Biochemist: A tryptophan in a loop stands out at this site on the target, a YdhG-like domain-containing protein. The binder is an 81-residue minibinder.

The target sequence is: MTVNSIAEYIDQYDGEVQQRLLTVYELIRSAAPHTAVESISWRMPTFKLDTEPLFFFTAAKRHISFYPTAEVIAHFDSDLDGYGTTEHAIQFPHNAPLPIELIRQIIDWRLQQLPSGNS

The starting binder is: MSEKAREFIRLARELVRNEGDPEAAERLAREIAELFGKVSAEELSRVIRELGEKEVGDFLFVLKKYDGDTADEFPSVVLRQ

The predicted pose of the binder on its target:
Amino acid sequence: MTVNSIAEYIDQYDGEVQQRLLTVYELIRSAAPHTAVESISWRMPTFKLDTEPLFFFTAAKRHISFYPTAEVIAHFDSDLDGYGTTEHAIQFPHNAPLPIELIRQIIDWRLQQLPSGNS
Amino acid sequence: MSEKAREFIRLARELVRNEGDPEAAERLAREIAELFGKVSAEELSRVIRELGEKEVGDFLFVLKKYDGDTADEFPSVVLRQ
């Protein structure tokens, strides 16, 4: 099955998982510059700026996976003590509220690393 | 290519072929997780290059339905671009 847009990816889900995916999407879209391009890479929702990946996110059976880069995860290490992480992913369980303010802080930090055109 | 890398590729392709069979897919995901703990970073890089972006994406998409932890640990090479 081929998915060509973030909207198509999110449409594959329903209920709470779909709403969580939409929430993550909206948090990124609202913070990112309009020049950040939406795409699908490795069959994952992707935001890019100037061909550089900014974020990936996806749903797994029991969590949302959020990929803000390994450097960002290392930076937020102590703030992530309550979450599962890998070198590249933060895992937000479906059975707990999404930490909106923490996700917003992570997104903002990643975006501040970039050369600013509109910030 | 090592025997473990070839076996990983075989299991990854078999997982995707069995997407419509939850019981088979769950068993394959467990086998993949076990093998993942035994492969080196170099072996995983060979697996990724052999499969290519489309097959890796399909594999991870199916794997996430059964084992999100392994799926989130697998692709340091994938996510380095």

How do they meet?

Structural biologist: All structures and binding outcomes here are computed, with nothing measured. The binder's helices 3, 4 and 5 all touch that tryptophan, Trp42. Helix 4 also meets target Arg43, while helix 5 lies against strands carrying target Phe56, Tyr67 and Gln91. The starting binder is the incumbent until a candidate beats it, and only then do mutations carry forward.

Biochemist: What do F61I and D72Y do?

Structural biologist: Predicted binding is far weaker. Binder Phe61 normally rests against target Tyr9, Gln12 and Arg43, while binder Asp72 hydrogen-bonds to target His63, Ser65, Tyr67 and Gln91. The candidate cannot be placed reliably. Tyrosine may crowd that polar patch, but either mutation could be responsible.

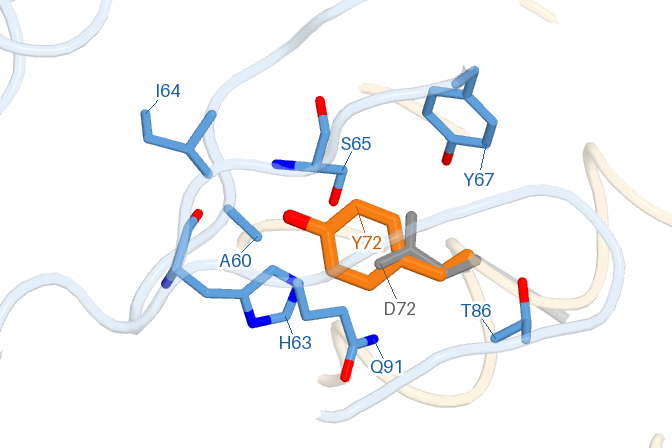
D72Y is overlaid on the earlier pose, with the old side chain gray, the new one orange, and target residues including His63, Tyr67 and Gln91 blue. These views use one predicted model apiece and draw its polar contacts as dashes; the text follows the consensus of the predictions, so the two can differ.

Biochemist: And G52S with G57Y?

Structural biologist: Predicted affinity falls sharply. Binder Gly52, in a loop, grazes target Trp42, and binder Gly57, in helix 4, grazes both Trp42 and Arg43. No dependable binding mode remains, perhaps because a ring at 57 prevents the helix from approaching closely.

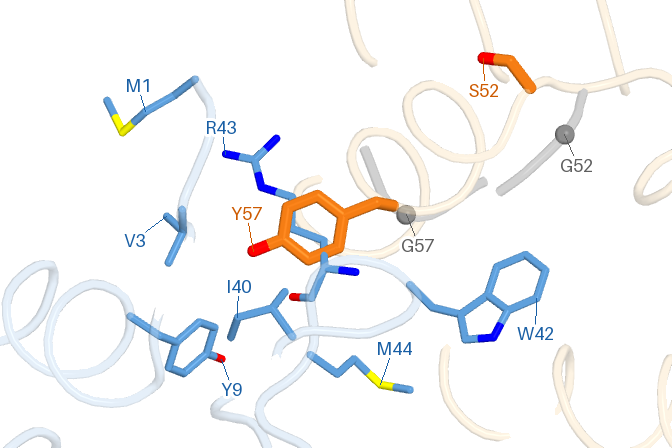
G57Y and G52S are overlaid on the earlier pose near target Trp42 and Arg43.

Biochemist: How about E53R and E73F?

Structural biologist: That candidate ranks far worse. Binder Arg53 still leans on target Trp42 but lacks the glutamate's hydrogen bond to its backbone. Binder position 73 keeps touching target Thr86, while binder Phe61 loses target Gln12. These modest changes don't readily explain so large a drop.

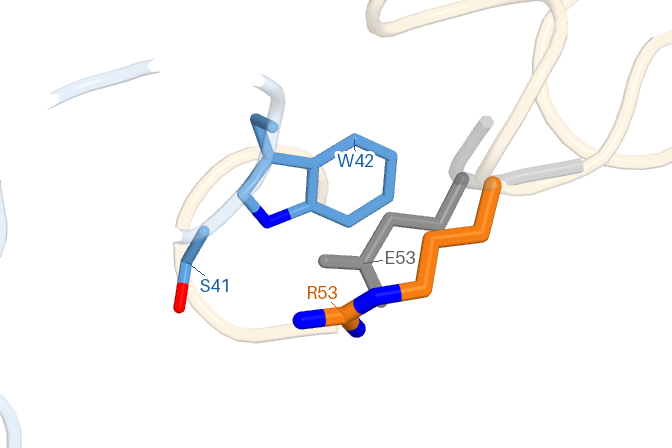
E53R is shown beside target Ser41 and Trp42.

Biochemist: What happens with D58R and L79I?

Structural biologist: Computed binding goes down steeply. In the incumbent, Asp58 forms a salt bridge with target Arg43, and Leu79 nestles against target Phe56, Tyr67 and His88. The candidate's placement is uncertain. Repulsion between the arginines is plausible, though isoleucine's different branching may also matter.

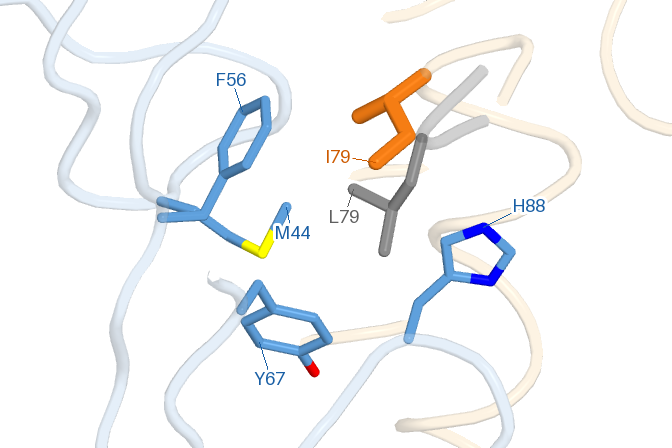
L79I appears with target Met44, Phe56, Tyr67 and His88.

Biochemist: And K64H with Y66E?

Structural biologist: Predicted binding is stronger, so both mutations enter the incumbent. Like the lysine, binder His64 in helix 4 touches target Thr58 and Ala60, hydrogen-bonds to Tyr67 and pairs backbone to backbone with Lys61. Binder position 66 has no consistent target contact either way, and binder Phe61 loses target Gln12. The contacts leave the gain unexplained.

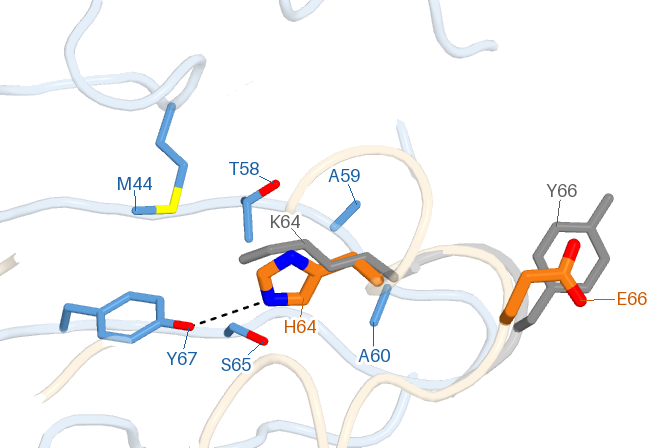
K64H and Y66E are shown with target Thr58, Ala60 and Tyr67.

Biochemist: What do F61T and A71I give?

Structural biologist: Much lower predicted affinity, with no trustworthy pose. Threonine removes the binder ring that lies against target Tyr9 and Arg43. Isoleucine adds bulk in helix 5, where binder Ala71 just brushes target Tyr67. Either could unseat the binder.

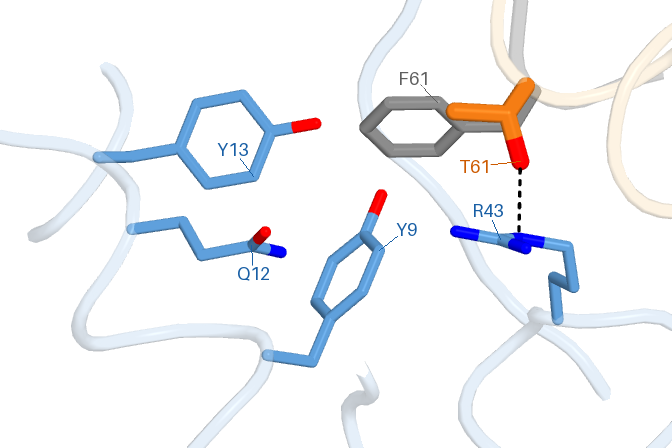
F61T is drawn among target Tyr9, Gln12, Tyr13 and Arg43.

Biochemist: How do A41S and E73L fare?

Structural biologist: Computed binding is about level, and the incumbent stays. Binder position 41, in helix 3, makes no lasting target contact. Binder Leu73 touches target Thr86 as the glutamate does, suggesting that charge is dispensable there. Binder Leu79 loses target Tyr67 without evident cost.

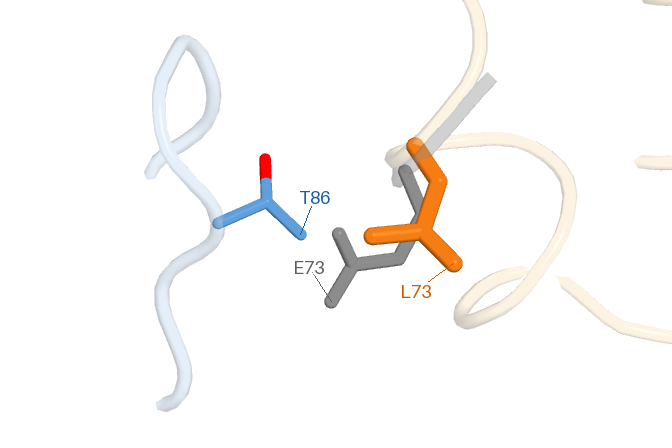
E73L is shown next to target Thr86.

Biochemist: What about G57E and H64F?

Structural biologist: The pair ranks far worse. Binder Glu57 now presses against target Trp42 and Arg43, and binder Phe64 reaches target Met44 but cannot hydrogen-bond to Tyr67. Binder Glu53 also loses its bond to the Trp42 backbone, and binder Phe61 leaves target Tyr9. The added bulk may shift helix 4.

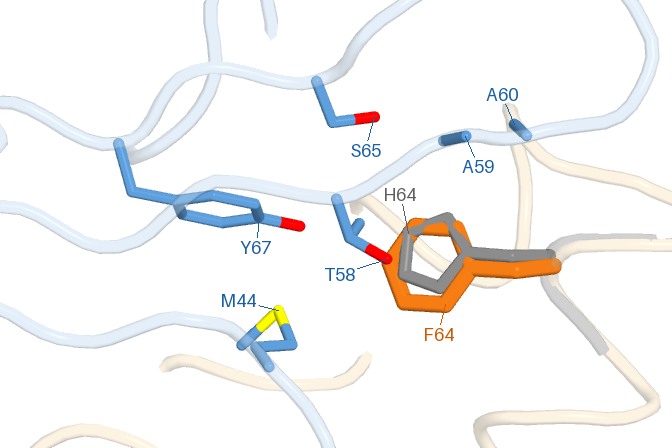
H64F appears with target Met44, Thr58, Ala60 and Tyr67.

Biochemist: And D72N with L79A?

Structural biologist: Predicted affinity falls a long way. Binder Asn72 keeps the aspartate's hydrogen-bond partners, whereas binder Ala79 no longer reaches target Phe56, Tyr67 or His88. Lost hydrophobic packing is a likely cause, although removing the charge at 72 could contribute.

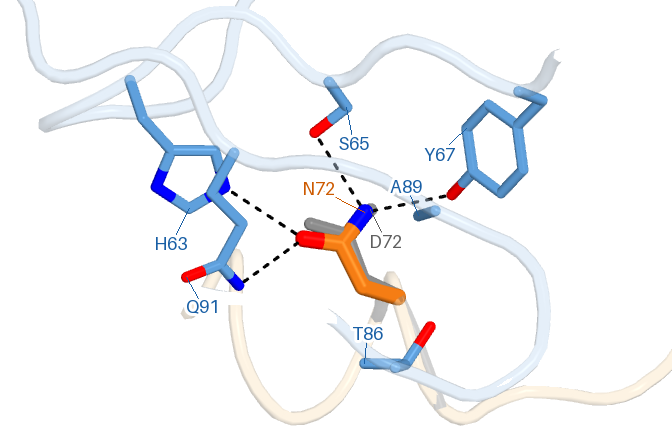
D72N is drawn with target His63, Ser65, Tyr67 and Gln91.

Biochemist: What comes of D58K and R80Q?

Structural biologist: Predicted binding is weaker. Binder Lys58 only skims target Arg43, and the salt bridge is gone. Neither arginine nor glutamine at binder position 80 holds a steady contact in this comparison, so the lost charge pairing seems the likelier cause.

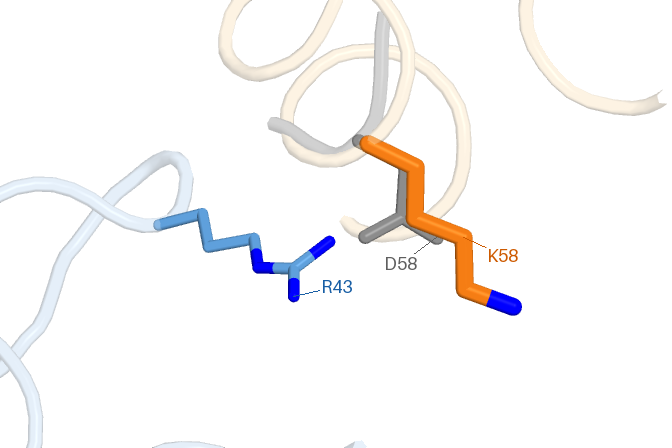
D58K is shown beside target Arg43.

Biochemist: How about F61D and L79M?

Structural biologist: Computed binding goes down. Binder Met79 keeps the leucine's aromatic partners. Binder Asp61 touches target Arg43 without forming a salt bridge and loses target Tyr9, which suggests that an acid is a poor substitute for the ring's broad surface.

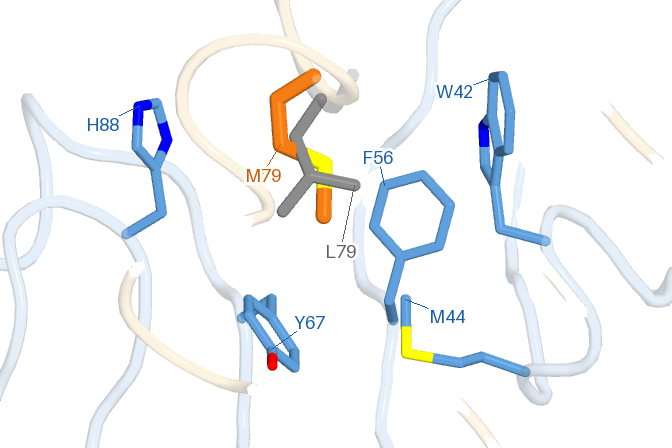
L79M appears among target Phe56, Tyr67 and His88.

Biochemist: And G57D with A71Q?

Structural biologist: Predicted affinity is far lower, and the complex has no reliable arrangement. Both mutations enlarge tiny binder residues that lie close to the target, Gly57 by Trp42 and Arg43, and Ala71 by Tyr67. Crowding may outweigh any attraction between the new acid and Arg43.

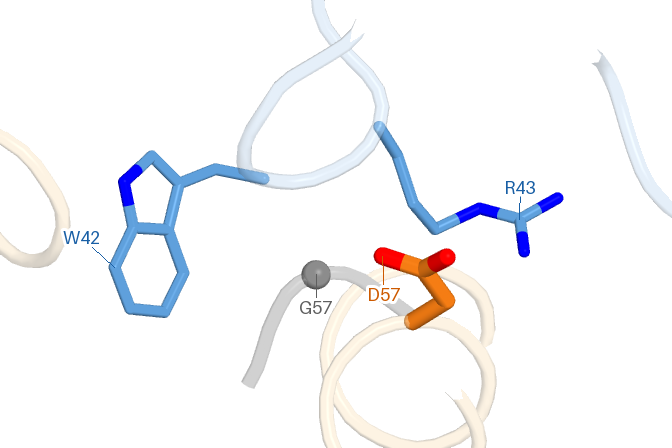
G57D is drawn with target Trp42 and Arg43.

Biochemist: What do E53W and A71V do?

Structural biologist: This candidate ranks far worse and has no convincing docked position. Tryptophan replaces the binder glutamate that bonds to the backbone of target Trp42. Valine, less suited to helices than alanine, adds branching near target Tyr67. Their effects can't be separated.

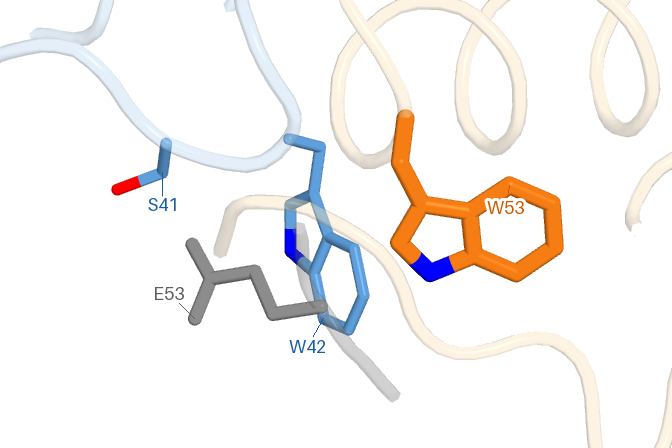
E53W is overlaid on the earlier pose beside target Ser41 and Trp42.

Biochemist: What about D58Q and F61W?

Structural biologist: Predicted affinity falls. Neutral Gln58 on the binder gives up the salt bridge to target Arg43. Binder Trp61 stays against Arg43 and hydrogen-bonds to target Tyr13, but loses Tyr9. The new bond apparently doesn't repay those losses.

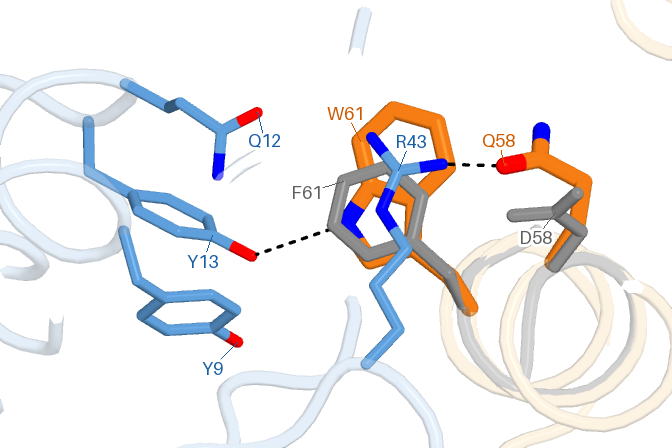
F61W and D58Q are shown with target Tyr9, Tyr13 and Arg43.

Biochemist: And H64F with D72L?

Structural biologist: Predicted binding is essentially unchanged, so neither is kept. Binder Leu72 abandons the aspartate's whole hydrogen-bond network, while binder Phe64 lies against target Met44, Thr58, Ala60 and Tyr67. Binder Asp67 gains bonds to the backbone of target Lys61 and Arg62, which may compensate. Since Phe64 is tolerated here, G57E looks the likelier problem in their earlier pairing.

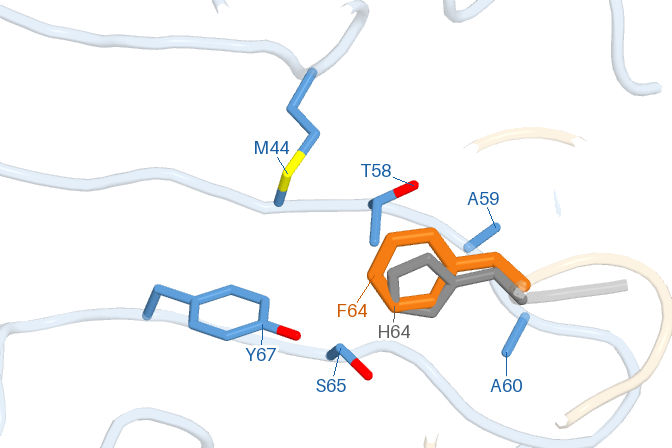
H64F is drawn among target Met44, Thr58, Ala60 and Tyr67.

Biochemist: How do S76I and Q81L fare?

Structural biologist: They rank about the same, leaving the incumbent in place. Binder position 76 trades hydrogen bonds with target Glu87 and His88 for nonpolar contact with Trp42, Met44, Phe56 and Tyr67, possibly an even exchange. Binder position 81 loses its faint contacts, and binder Leu79 slips off target Tyr67.

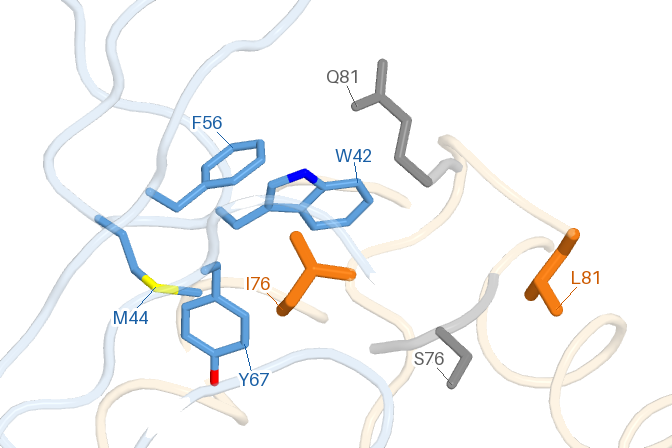
S76I and Q81L appear with target Trp42, Met44, Phe56 and Tyr67, with the old binder overlaid on the new pose.

Biochemist: What happens with P75F and R80K?

Structural biologist: Predicted affinity rises sharply, and this becomes the incumbent. In helix 5, binder Pro75 touches only target Tyr67, whereas Phe75 reaches Trp42, Met44 and Phe56 as well. Binder Lys80 lies against target Glu87 and His88 and forms a salt bridge with Glu87, where the previous incumbent's arginine has no steady contact.

Binder Ser76 also gains hydrogen bonds to target Thr86 and the His88 backbone. In exchange, binder Glu53 loses its bond to Trp42, binder Asp72 its backbone bond to Thr86, and binder Leu79 its contact with Tyr67. Filling a hydrophobic hollow and removing a helical proline could both help, but neither mutation is tested alone.

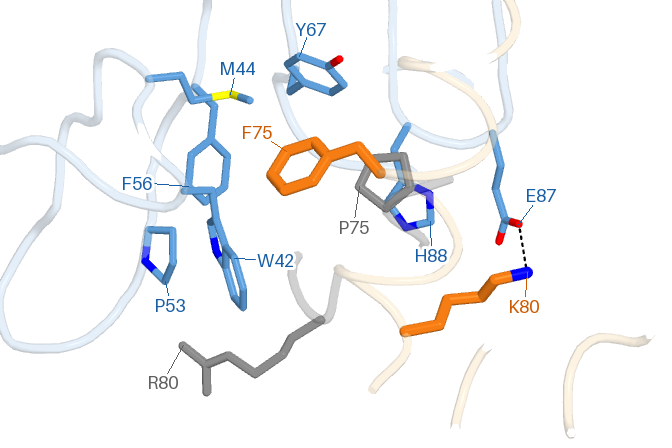
P75F and R80K are shown with target Trp42, Met44, Phe56, Tyr67, Glu87 and His88.

Biochemist: And G57E with F75I?

Structural biologist: Computed binding goes down heavily. Binder Ile75 keeps target Met44 and Tyr67 but misses Trp42 and Phe56. Binder Glu57 presses on target Trp42 and Arg43, and binder Lys54 now sits near the like-charged Arg43. Binder Phe61 loses target Tyr9, and binder Ser76 its newly gained bonds. An underfilled hollow and a displaced helix 4 may both contribute.

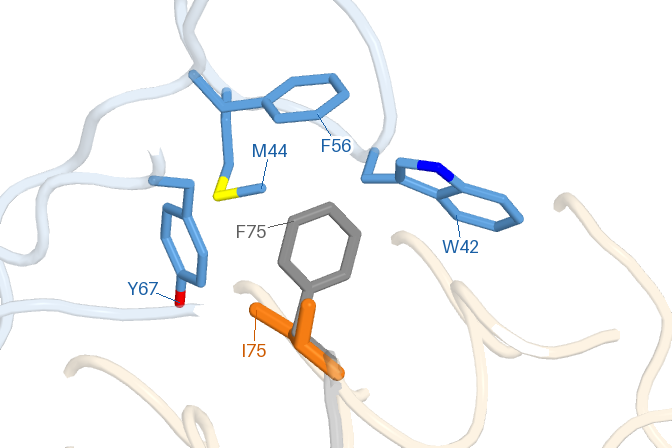
F75I is drawn among target Trp42, Met44, Phe56 and Tyr67.

Biochemist: Which design ranks best overall?

Structural biologist: The one carrying K64H, Y66E, P75F and R80K. Its predicted binding is far stronger than the starting binder's, and its interface is modelled with confidence.

Its sequence is: MSEKAREFIRLARELVRNEGDPEAAERLAREIAELFGKVSAEELSRVIRELGEKEVGDFLFVLHKEDGDTADEFFSVVLKQ

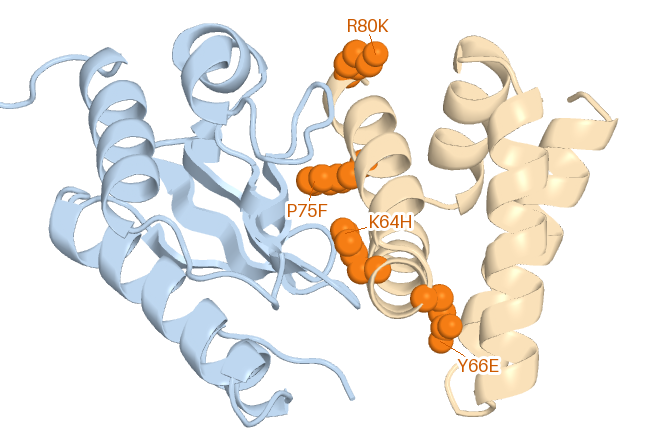
The whole final complex is shown with the target pale blue, the binder pale orange, and side chains that differ from the start as orange spheres.

Biochemist: So what does this target want from a binder?

Structural biologist: The mutations come in pairs, so preferences at single positions are inferences. On binder helix 5, the predictions favor an aromatic ring at 75 against target Trp42, Met44, Phe56 and Tyr67, with leucine at 79 against Phe56 and His88. Polar contacts surround that core: binder Ser76 with target Thr86 and His88, binder Lys80 with target Glu87, and binder Asp72 with target His63, Ser65, Tyr67 and Gln91. That last network appears replaceable when other contacts form.

On helix 4, they favor an acid at 58 for target Arg43, phenylalanine at 61 for target Tyr9 and Arg43, and glutamate at 53 beside target Trp42. Histidine at 64, accompanied by glutamate at 66, suits the patch around target Thr58 and Tyr67.

They argue against a positive charge at binder position 58, smaller side chains at 61, 75 or 79, and enlarging binder Gly57 or Ala71. Every candidate that enlarges either of those two ranks far worse, so a residue with little target contact may be one that needs to stay small.